# Substitutions in a minibinder against an HPt domain-containing protein

The target was an HPt domain-containing protein from Gammaproteobacteria.

Target sequence: MSDSTIVGDDEVPKWDIALEGLAKEAHRMKGGALNIDDFHRLALDNKIRFDDIMVTMFELCIHGEWQYIKDSTPVKITRETLDQLYVNARLQEKDLRGFTGEWRPVLRDSVATA

Starting binder sequence: SLSAEEIKALAEVLKELAEEYGFRQAVRILKRAGYTEEDVARAILEADLSEVQKRVALSFVFLAYRREEEEEAQ

Computed backbone of the complex, before any changes:
């Protein structure tokens, strides 16, 4: 559904985030949740900075489209979480050391996993 | 709205900012500087970027001008 645009007020459009599309494809190909190594691969494959990918994944969690799971437990990601990771206008990899868990799409109205 | 020449100049600034800070911060810097959503999007489309990079940058435009403005207004 990448053809959707912001068109009106009937319903709030879903995020049309190109990185979410790439992440969904990677999730389908792996057959499971994505970790930091998967996001590094996405960055290299698409010539996108790693921190742009990670910020996007945090934004998706903030808006409830994806969730972050650590030790089999969903961990809440908030705007303050993202702001605290952004030091000197950058999201540095060293500040992500504690994010050893996995990201997965939320299965509300989504197709069930294969 | 900006002229074609001004859009090309903005595209160069955007690319330099994106190389230094990434697309998210580049877009946020331009928004803070007063550029409109339309002009930033036009600059992205004019920039010397790959198709994937343009789609990513446009996603950050929508995030910065639509989601963050809504959150700030609440």
């Amino acid at each position: 559904m990448s053809d959707s645009t912001i068109v009106g007020d009937d319903e709030v459009p879903k995020w049309d985030i190109a990185l979410e599309g790439l992440a969904k494809e990677a999730h389908r190909m792996k057959g499971g949740a994505l970790n930091i190594d998967d996001f590094h691969r996405l960055a290299l494959d698409n010539k996108i900075r790693f921190d742009d990918i990670m910020v996007t994944m945090f934004e998706l969690c903030i808006h409830g489209e994806w969730q972050y799971i650590k030790d089999s437990t969903p961990v809440k990601i908030t705007r303050e979480t993202l702001d605290q990771l952004y030091v000197n206008a950058r999201l540095q990899e060293k500040d992500l050391r504690g994010f050893t868990g996995e990201w997965r799409p939320v299965l509300r109205d989504s197709v069930a996993t294969a | 709205s900006l002229s074609a020449e001004e859009i090309k100049a903005l595209a160069e600034v955007l690319k330099e900012l994106a190389e230094e800070y990434g697309f998210r911060q580049a877009v946020r810097i331009l928004k803070r500087a007063g550029y409109t959503e339309e002009d930033v999007a036009r600059a992205i489309l004019e920039a010397d970027l790959s198709e994937v990079q343009k789609r990513v940058a446009l996603s950050f435009v929508f995030l910065a001008y639509r989601r963050e403005e809504e959150e700030e207004a609440q």

All structures were generated computationally, and their effects on binding were predicted rather than measured.

## 1. Binder positions 24 and 63

Lysine in place of Arg24 and phenylalanine in place of Leu63 gave a poorer predicted binder than the starting design, which remained the incumbent. Arg24, in helix 2, had formed a salt bridge with target Glu59, hydrogen-bonded to target Tyr86 and lain against target Val55. Leu63, in helix 4, had rested on target Trp15. The variant could not be placed reliably, so its contacts were unknown.

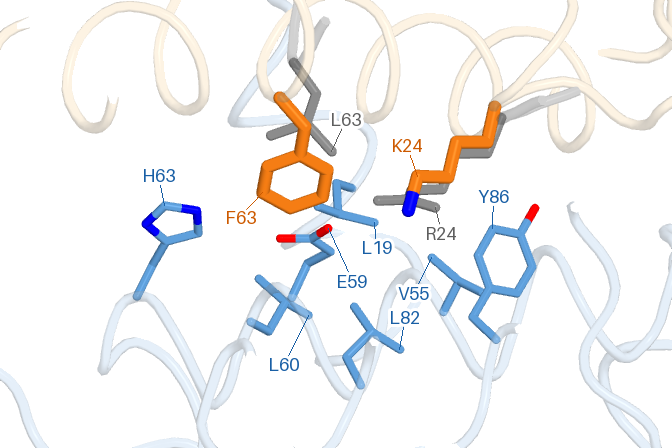
Lysine in place of Arg24 and phenylalanine in place of Leu63 (old side chains gray, new orange), with target Val55, Glu59 and Tyr86 in blue. These views use one predicted model apiece and draw its polar contacts as dashes; the text counts only contacts that most of the models share.

## 2. Binder positions 23 and 63

Isoleucine in place of Phe23, with lysine in place of Leu63, was computed to be unfavorable. Phe23 had touched target Ile48 and hydrogen-bonded through its backbone to target Asp52. No dependable pose emerged, but losing the ring or adding charge near target Trp15 may have disturbed nonpolar packing.

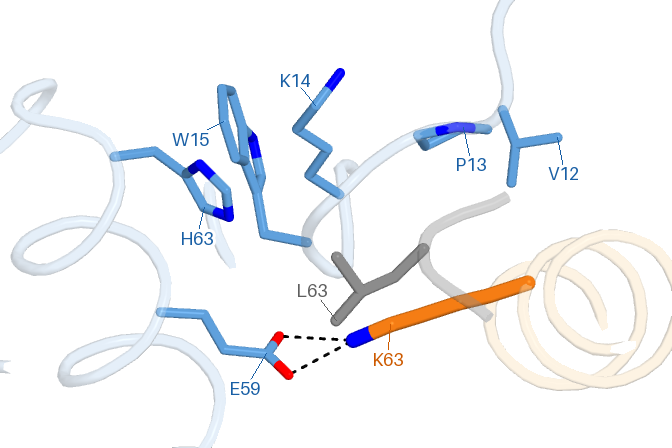
Lysine in place of Leu63, with target Lys14 and Trp15.

## 3. Binder positions 52, 55, 62 and 63

Serine in place of Val52 and tyrosines in place of Arg55, Phe62 and Leu63 brought a predicted loss. Along helix 4, Val52 had met target Asn46, Arg55 target Ala18, and Leu63 target Trp15, which Phe62 only grazed. With the new arrangement uncertain, no single substitution could be blamed.

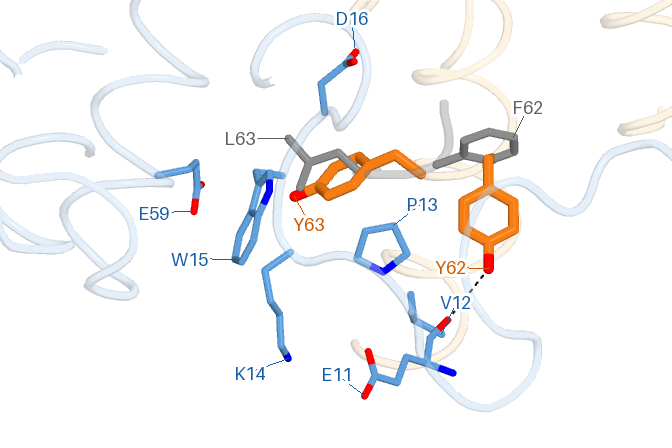
Tyrosines in place of Phe62 and Leu63, with target Val12, Trp15 and Asp16.

## 4. Binder positions 20, 56 and 67

This step put glutamine in place of Glu20 and asparagines in place of Val56 and Arg67, yielding a poorer predicted binder. Glu20 had bonded through its backbone to target Arg90, and Arg67 had leaned on target Trp15. Val56 had sat against target Leu19 and Ile48, a hydrophobic patch that probably suited a polar amide poorly, although no reliable pose confirmed this.

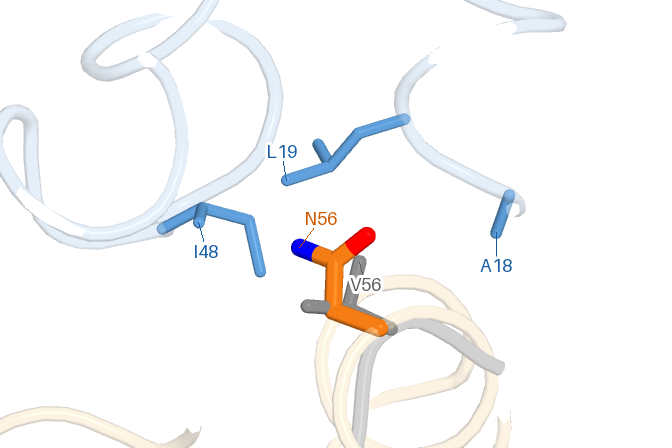
Asparagine in place of Val56, overlaid on the incumbent's pose, with target Ala18, Leu19 and Ile48.

## 5. Binder positions 23 and 28

Histidine in place of Phe23 and leucine in place of Arg28 produced a predicted loss. Arg28 had lacked a steady partner, so the more polar ring near target Ile48 was the likelier cause. The variant's own contacts remained unresolved.

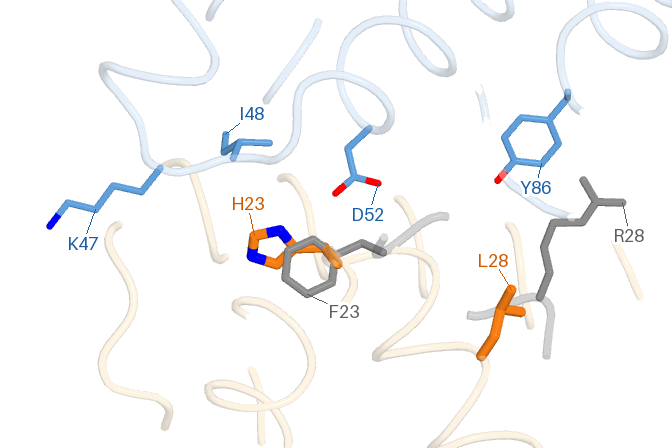
Histidine in place of Phe23 and leucine in place of Arg28, with target Ile48, Asp52 and Tyr86.

## 6. Binder positions 22 and 63

Glutamine in place of Gly22 and valine in place of Leu63 were computed to be unfavorable together. Gly22, in the loop before helix 2, had only brushed target Arg49 and Asp52. The turn may have needed glycine's flexibility, or valine may have fallen short of target Trp15; the pose was too uncertain to tell.

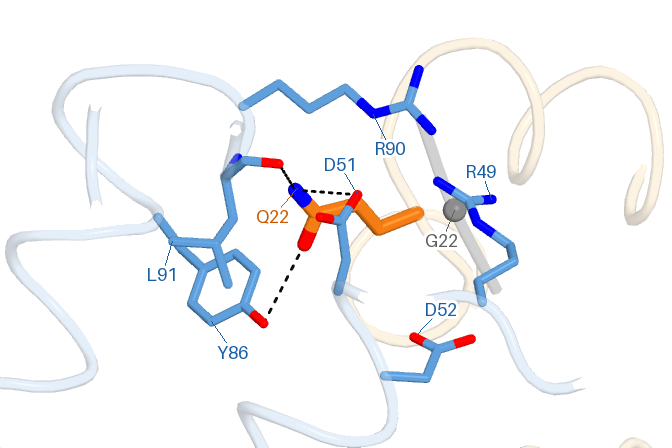
Glutamine in place of Gly22, with target Arg49 and Asp52.

## 7. Binder positions 22, 24 and 63

With asparagine in place of Gly22, leucine in place of Arg24 and serine in place of Leu63, the design was a poorer predicted binder. Its placement was unclear. Chemically, leucine could not reproduce arginine's polar bonds to target Glu59 and Tyr86, and serine offered target Trp15 little nonpolar surface.

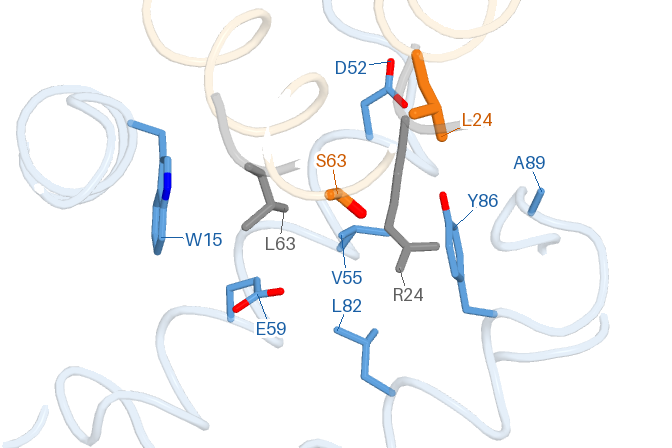
Leucine in place of Arg24 and serine in place of Leu63, with target Trp15, Glu59 and Tyr86.

## 8. Binder positions 59 and 71

Arginine in place of Ser59, alongside aspartate in place of Glu71, led to a predicted loss. Ser59 had hydrogen-bonded to the backbone of target Asp16 and Ala18, whereas Glu71 had no lasting contact. Arginine was plausibly too bulky for so close an approach, though no trustworthy pose was obtained.

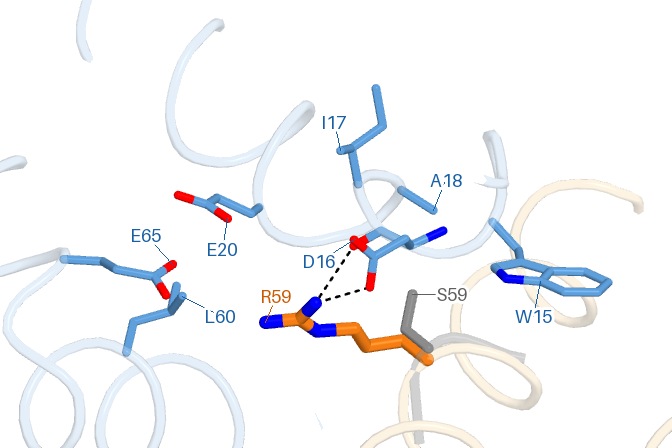
Arginine in place of Ser59, with target Asp16, Ile17 and Ala18.

## 9. Binder positions 25, 52, 53 and 62

Phenylalanine in place of Gln25, glutamine in place of Val52, aspartate in place of Gln53 and lysine in place of Phe62 made a poorer predicted binder. Gln53 had hydrogen-bonded to the backbone of target Lys47, which the shorter aspartate might not reach. Gln25 had merely skirted target Tyr86 and Ala89. Without a settled pose, the cause stayed open.

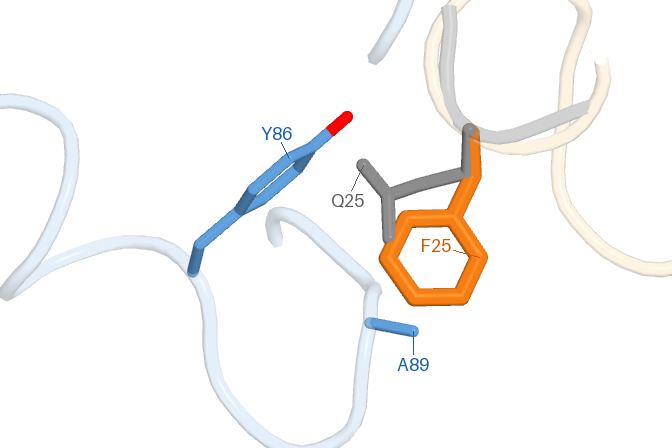
Phenylalanine in place of Gln25, overlaid on the incumbent's pose, with target Tyr86 and Ala89.

## 10. Binder positions 59 and 63

Alanine in place of Ser59 with isoleucine in place of Leu63 was computed to be unfavorable. Alanine lacked the hydroxyl that had bonded to the target backbone, and isoleucine altered the branching beside target Trp15. Either might have mattered, but the complex could not be modelled with confidence.

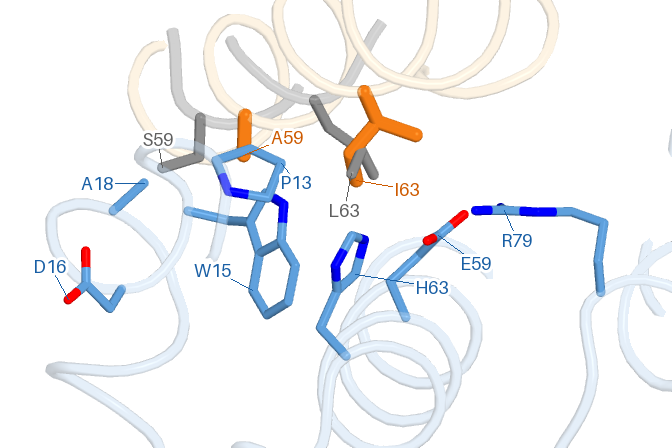
Alanine in place of Ser59 and isoleucine in place of Leu63, with target Trp15, Asp16 and Ala18.

## 11. Binder positions 21 and 24

Glutamate in place of Tyr21 and histidine in place of Arg24 left predicted binding about level, and the starting design stayed the incumbent. His24 kept the contacts with target Asp52, Val55 and Tyr86 but not the salt bridge to target Glu59, and Ser59 lost its bond to target Ala18. Glu21 gained a salt bridge and a backbone hydrogen bond with target Arg90, perhaps offsetting those losses.

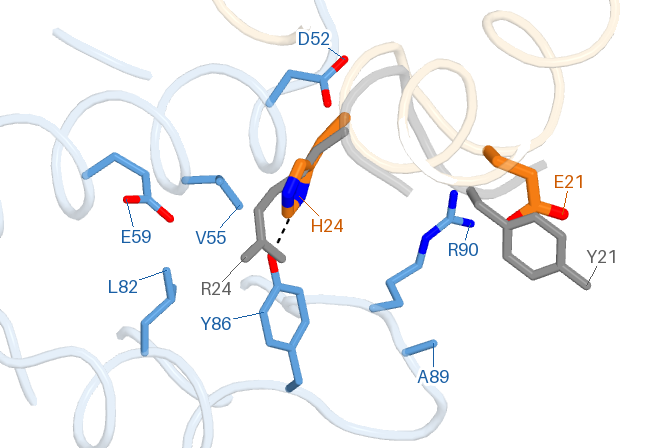
Glutamate in place of Tyr21 and histidine in place of Arg24, with target Glu59, Tyr86 and Arg90.

## 12. Binder positions 14 and 55

Phenylalanine in place of Leu14 and alanine in place of Arg55 gave a predicted gain, and both entered the incumbent. Position 14, in helix 1, had no steady target contact before or after. Ala55 scarcely reached target Ala18, against which arginine had packed, while Leu63 gained contact with target Ile17. Trimming the long side chain may have let helix 4 seat better, although an internal effect of Phe14 was also possible.

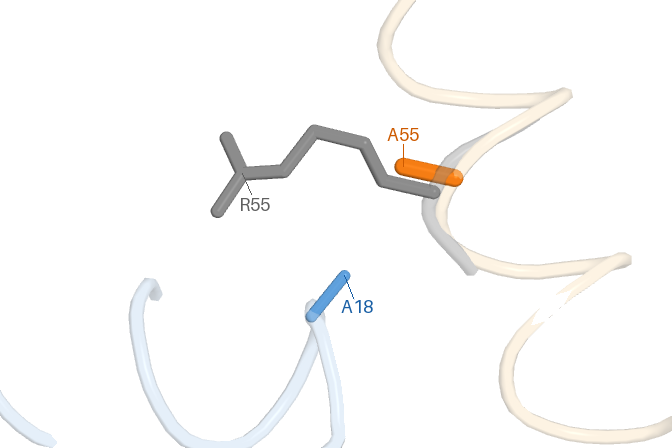
Alanine in place of Arg55, with target Ala18.

## 13. Binder positions 9, 18, 52 and 53

Arginine in place of Ala9, glycine in place of Ala18, isoleucine in place of Val52 and leucine in place of Gln53 made a better predicted binder, which became the incumbent. Arg9 and Gly18 engaged the target little or not at all. Position 52 switched from target Asn46 to the hydrophobic Ile48, while Leu53 gave up the bond to target Lys47. Binder Glu20 gained a salt bridge with target Arg90, which binder Tyr21 now also met. These gains may have outweighed the withdrawal of binder Phe23 and Val56 from target Ile48.

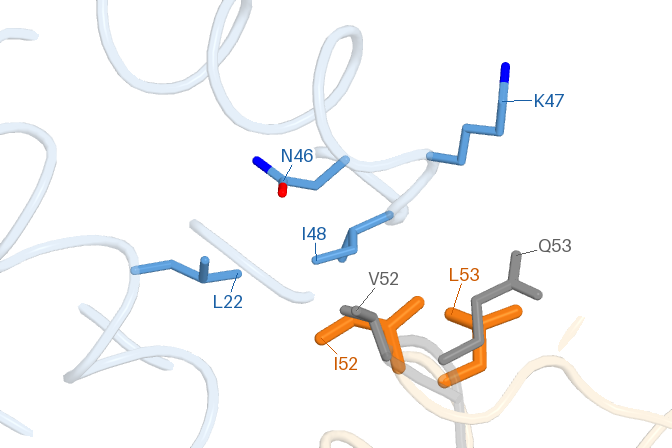
Isoleucine in place of Val52 and leucine in place of Gln53, with target Asn46, Lys47 and Ile48.

## 14. Binder positions 23, 58 and 60

Lysine in place of Phe23 and tyrosines in place of Leu58 and Phe60 caused a large predicted loss. The original residues had lain against target Arg49, Trp15 and Asp52, respectively. The variant had no reliable pose, but repulsion between lysine and target Arg49, or crowding by either tyrosine, was plausible.

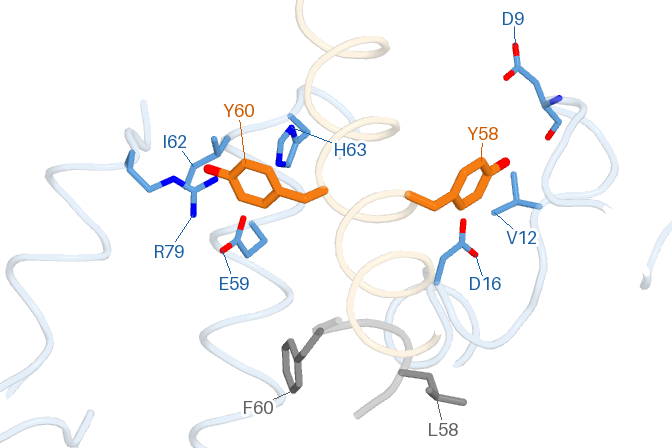
Tyrosines in place of Leu58 and Phe60, overlaid on the incumbent's pose, with target Val12, Asp16 and Glu59.

## 15. Binder positions 27, 53 and 62

Alanine in place of Val27, glutamine in place of Leu53 and tyrosine in place of Phe62 produced a large predicted gain, and all were carried forward. The binder shifted on the target. Restored Gln53 again hydrogen-bonded to the backbone of target Lys47, as leucine's side chain could not, and the ring at 62 moved from target Trp15 to Val12. Binder Ile52 reached target Leu22, and Val56 met target Ala18 and Ile48, although Glu20 lost its salt bridge. Better hydrophobic seating may have explained the gain, and even Ala27, without steady contact, could have contributed indirectly.

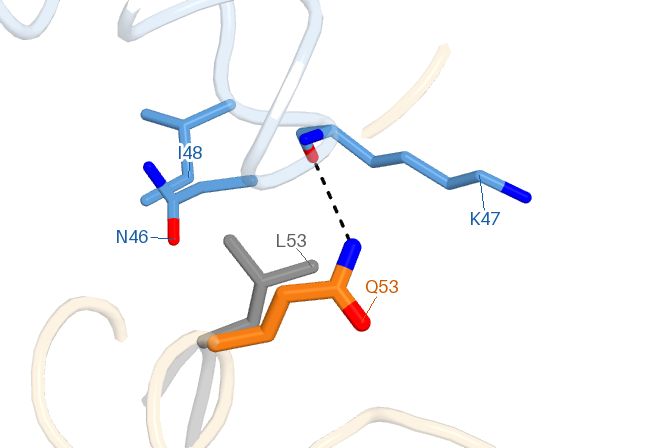
Glutamine in place of Leu53, the old binder overlaid on the new pose, with target Asn46, Lys47 and Ile48.

## 16. Binder positions 3, 25 and 32

Proline in place of Ser3, glycine in place of Gln25 and lysine in place of Arg32 were computed to be roughly neutral and were not kept. Positions 3 and 32 had no steady partners. Glycine gave up contact with target Ala89, and binder Arg67 lost a salt bridge with target Glu59, suggesting that neither interaction was essential.

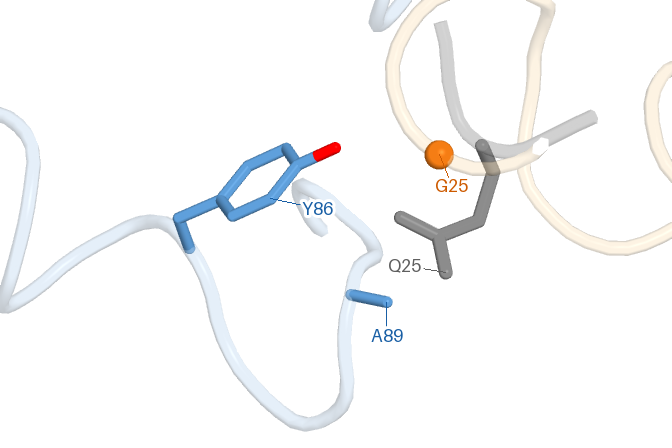
Glycine in place of Gln25, with target Tyr86 and Ala89.

## 17. Binder positions 52, 55 and 63

Leucines in place of Ile52 and Ala55, with phenylalanine in place of Leu63, gave a far poorer predicted binder. Leu52 added contact with target Ile48, and Leu55 remained marginal. Phe63 kept target Lys14 and Trp15 but lost Asp16. Binder Ser59 lost its bond to the backbone of target Ile17, while binder Arg67 left target Glu59 and approached the like-charged target Lys14. Added bulk may have unsettled helix 4.

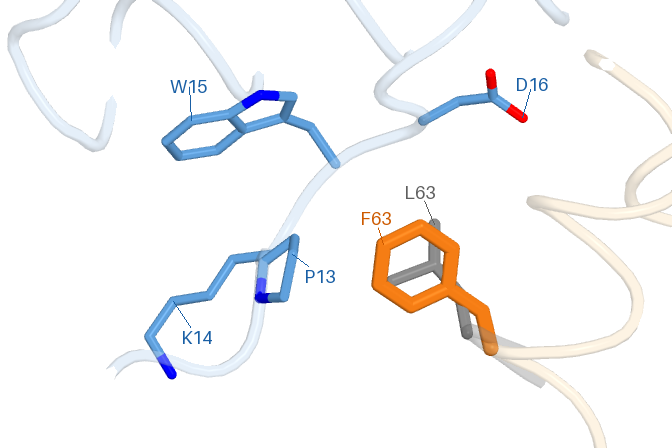
Phenylalanine in place of Leu63, with target Lys14, Trp15 and Asp16.

## 18. Binder positions 24 and 67

Glutamine in place of Arg24 and methionine in place of Arg67 left predicted binding essentially unchanged, so the incumbent stood. Gln24 retained the hydrogen bonds to target Asp52 and Tyr86 but no longer packed against target Val55 or Tyr86. Met67 shed both an attraction to target Glu59 and a repulsion from target Arg79, which may have cancelled.

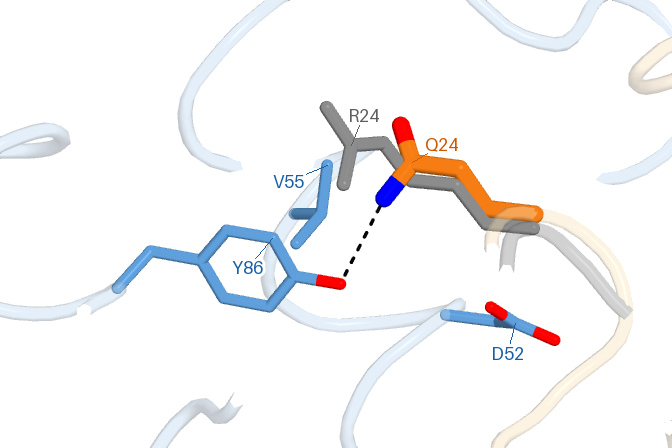
Glutamine in place of Arg24, with target Asp52, Val55 and Tyr86.

## The final design and the target's preferences

The best design arose in step 15 and was a far better predicted binder than the start, with a confidently modelled interface. It differed from the start by Arg9, Phe14, Gly18, Ala27, Ile52, Ala55 and Tyr62.

Final binder sequence: SLSAEEIKRLAEVFKELGEEYGFRQAARILKRAGYTEEDVARAILEADLSEIQKAVALSFVYLAYRREEEEEAQ

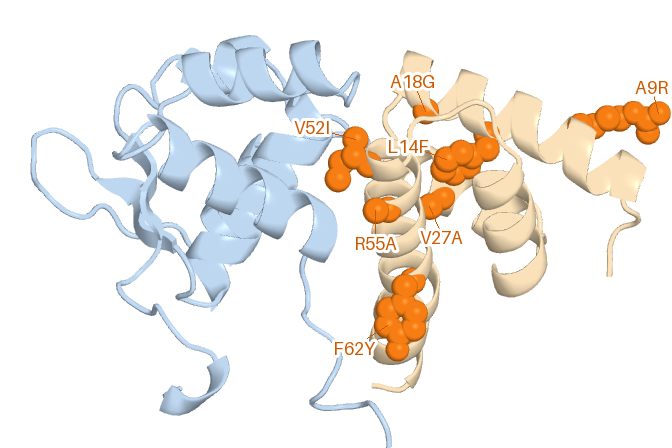
The final complex, with the target pale blue, the binder pale orange and side chains differing from the start as orange spheres.

The predictions favored an interface carried mainly by helix 4, with aliphatic Ile52 and Val56 against the patch formed by target Leu19, Leu22 and Ile48. Further along, aromatic Phe60 met target Leu19 and Asp52, Tyr62 met target Val12, and Leu63 met target Trp15. The amide of Gln53 and the small hydroxyl side chain of Ser59 bonded to the target backbone, and Arg66 paired with target Asp9. In helix 2, Phe23 and Arg24 held target Asp52 through their backbones, and position 24 tolerated histidine or glutamine, both still bonding to target Tyr86.

Because substitutions always came in groups, each preference remained an inference. The predictions favored keeping binder Gly22, Phe23, Ser59 and Leu63 and a small residue at 55. They weighed against polarity at 56, lysine or leucine at 24, and especially the combinations that added bulk at 58 and 60 or at 55 and 63.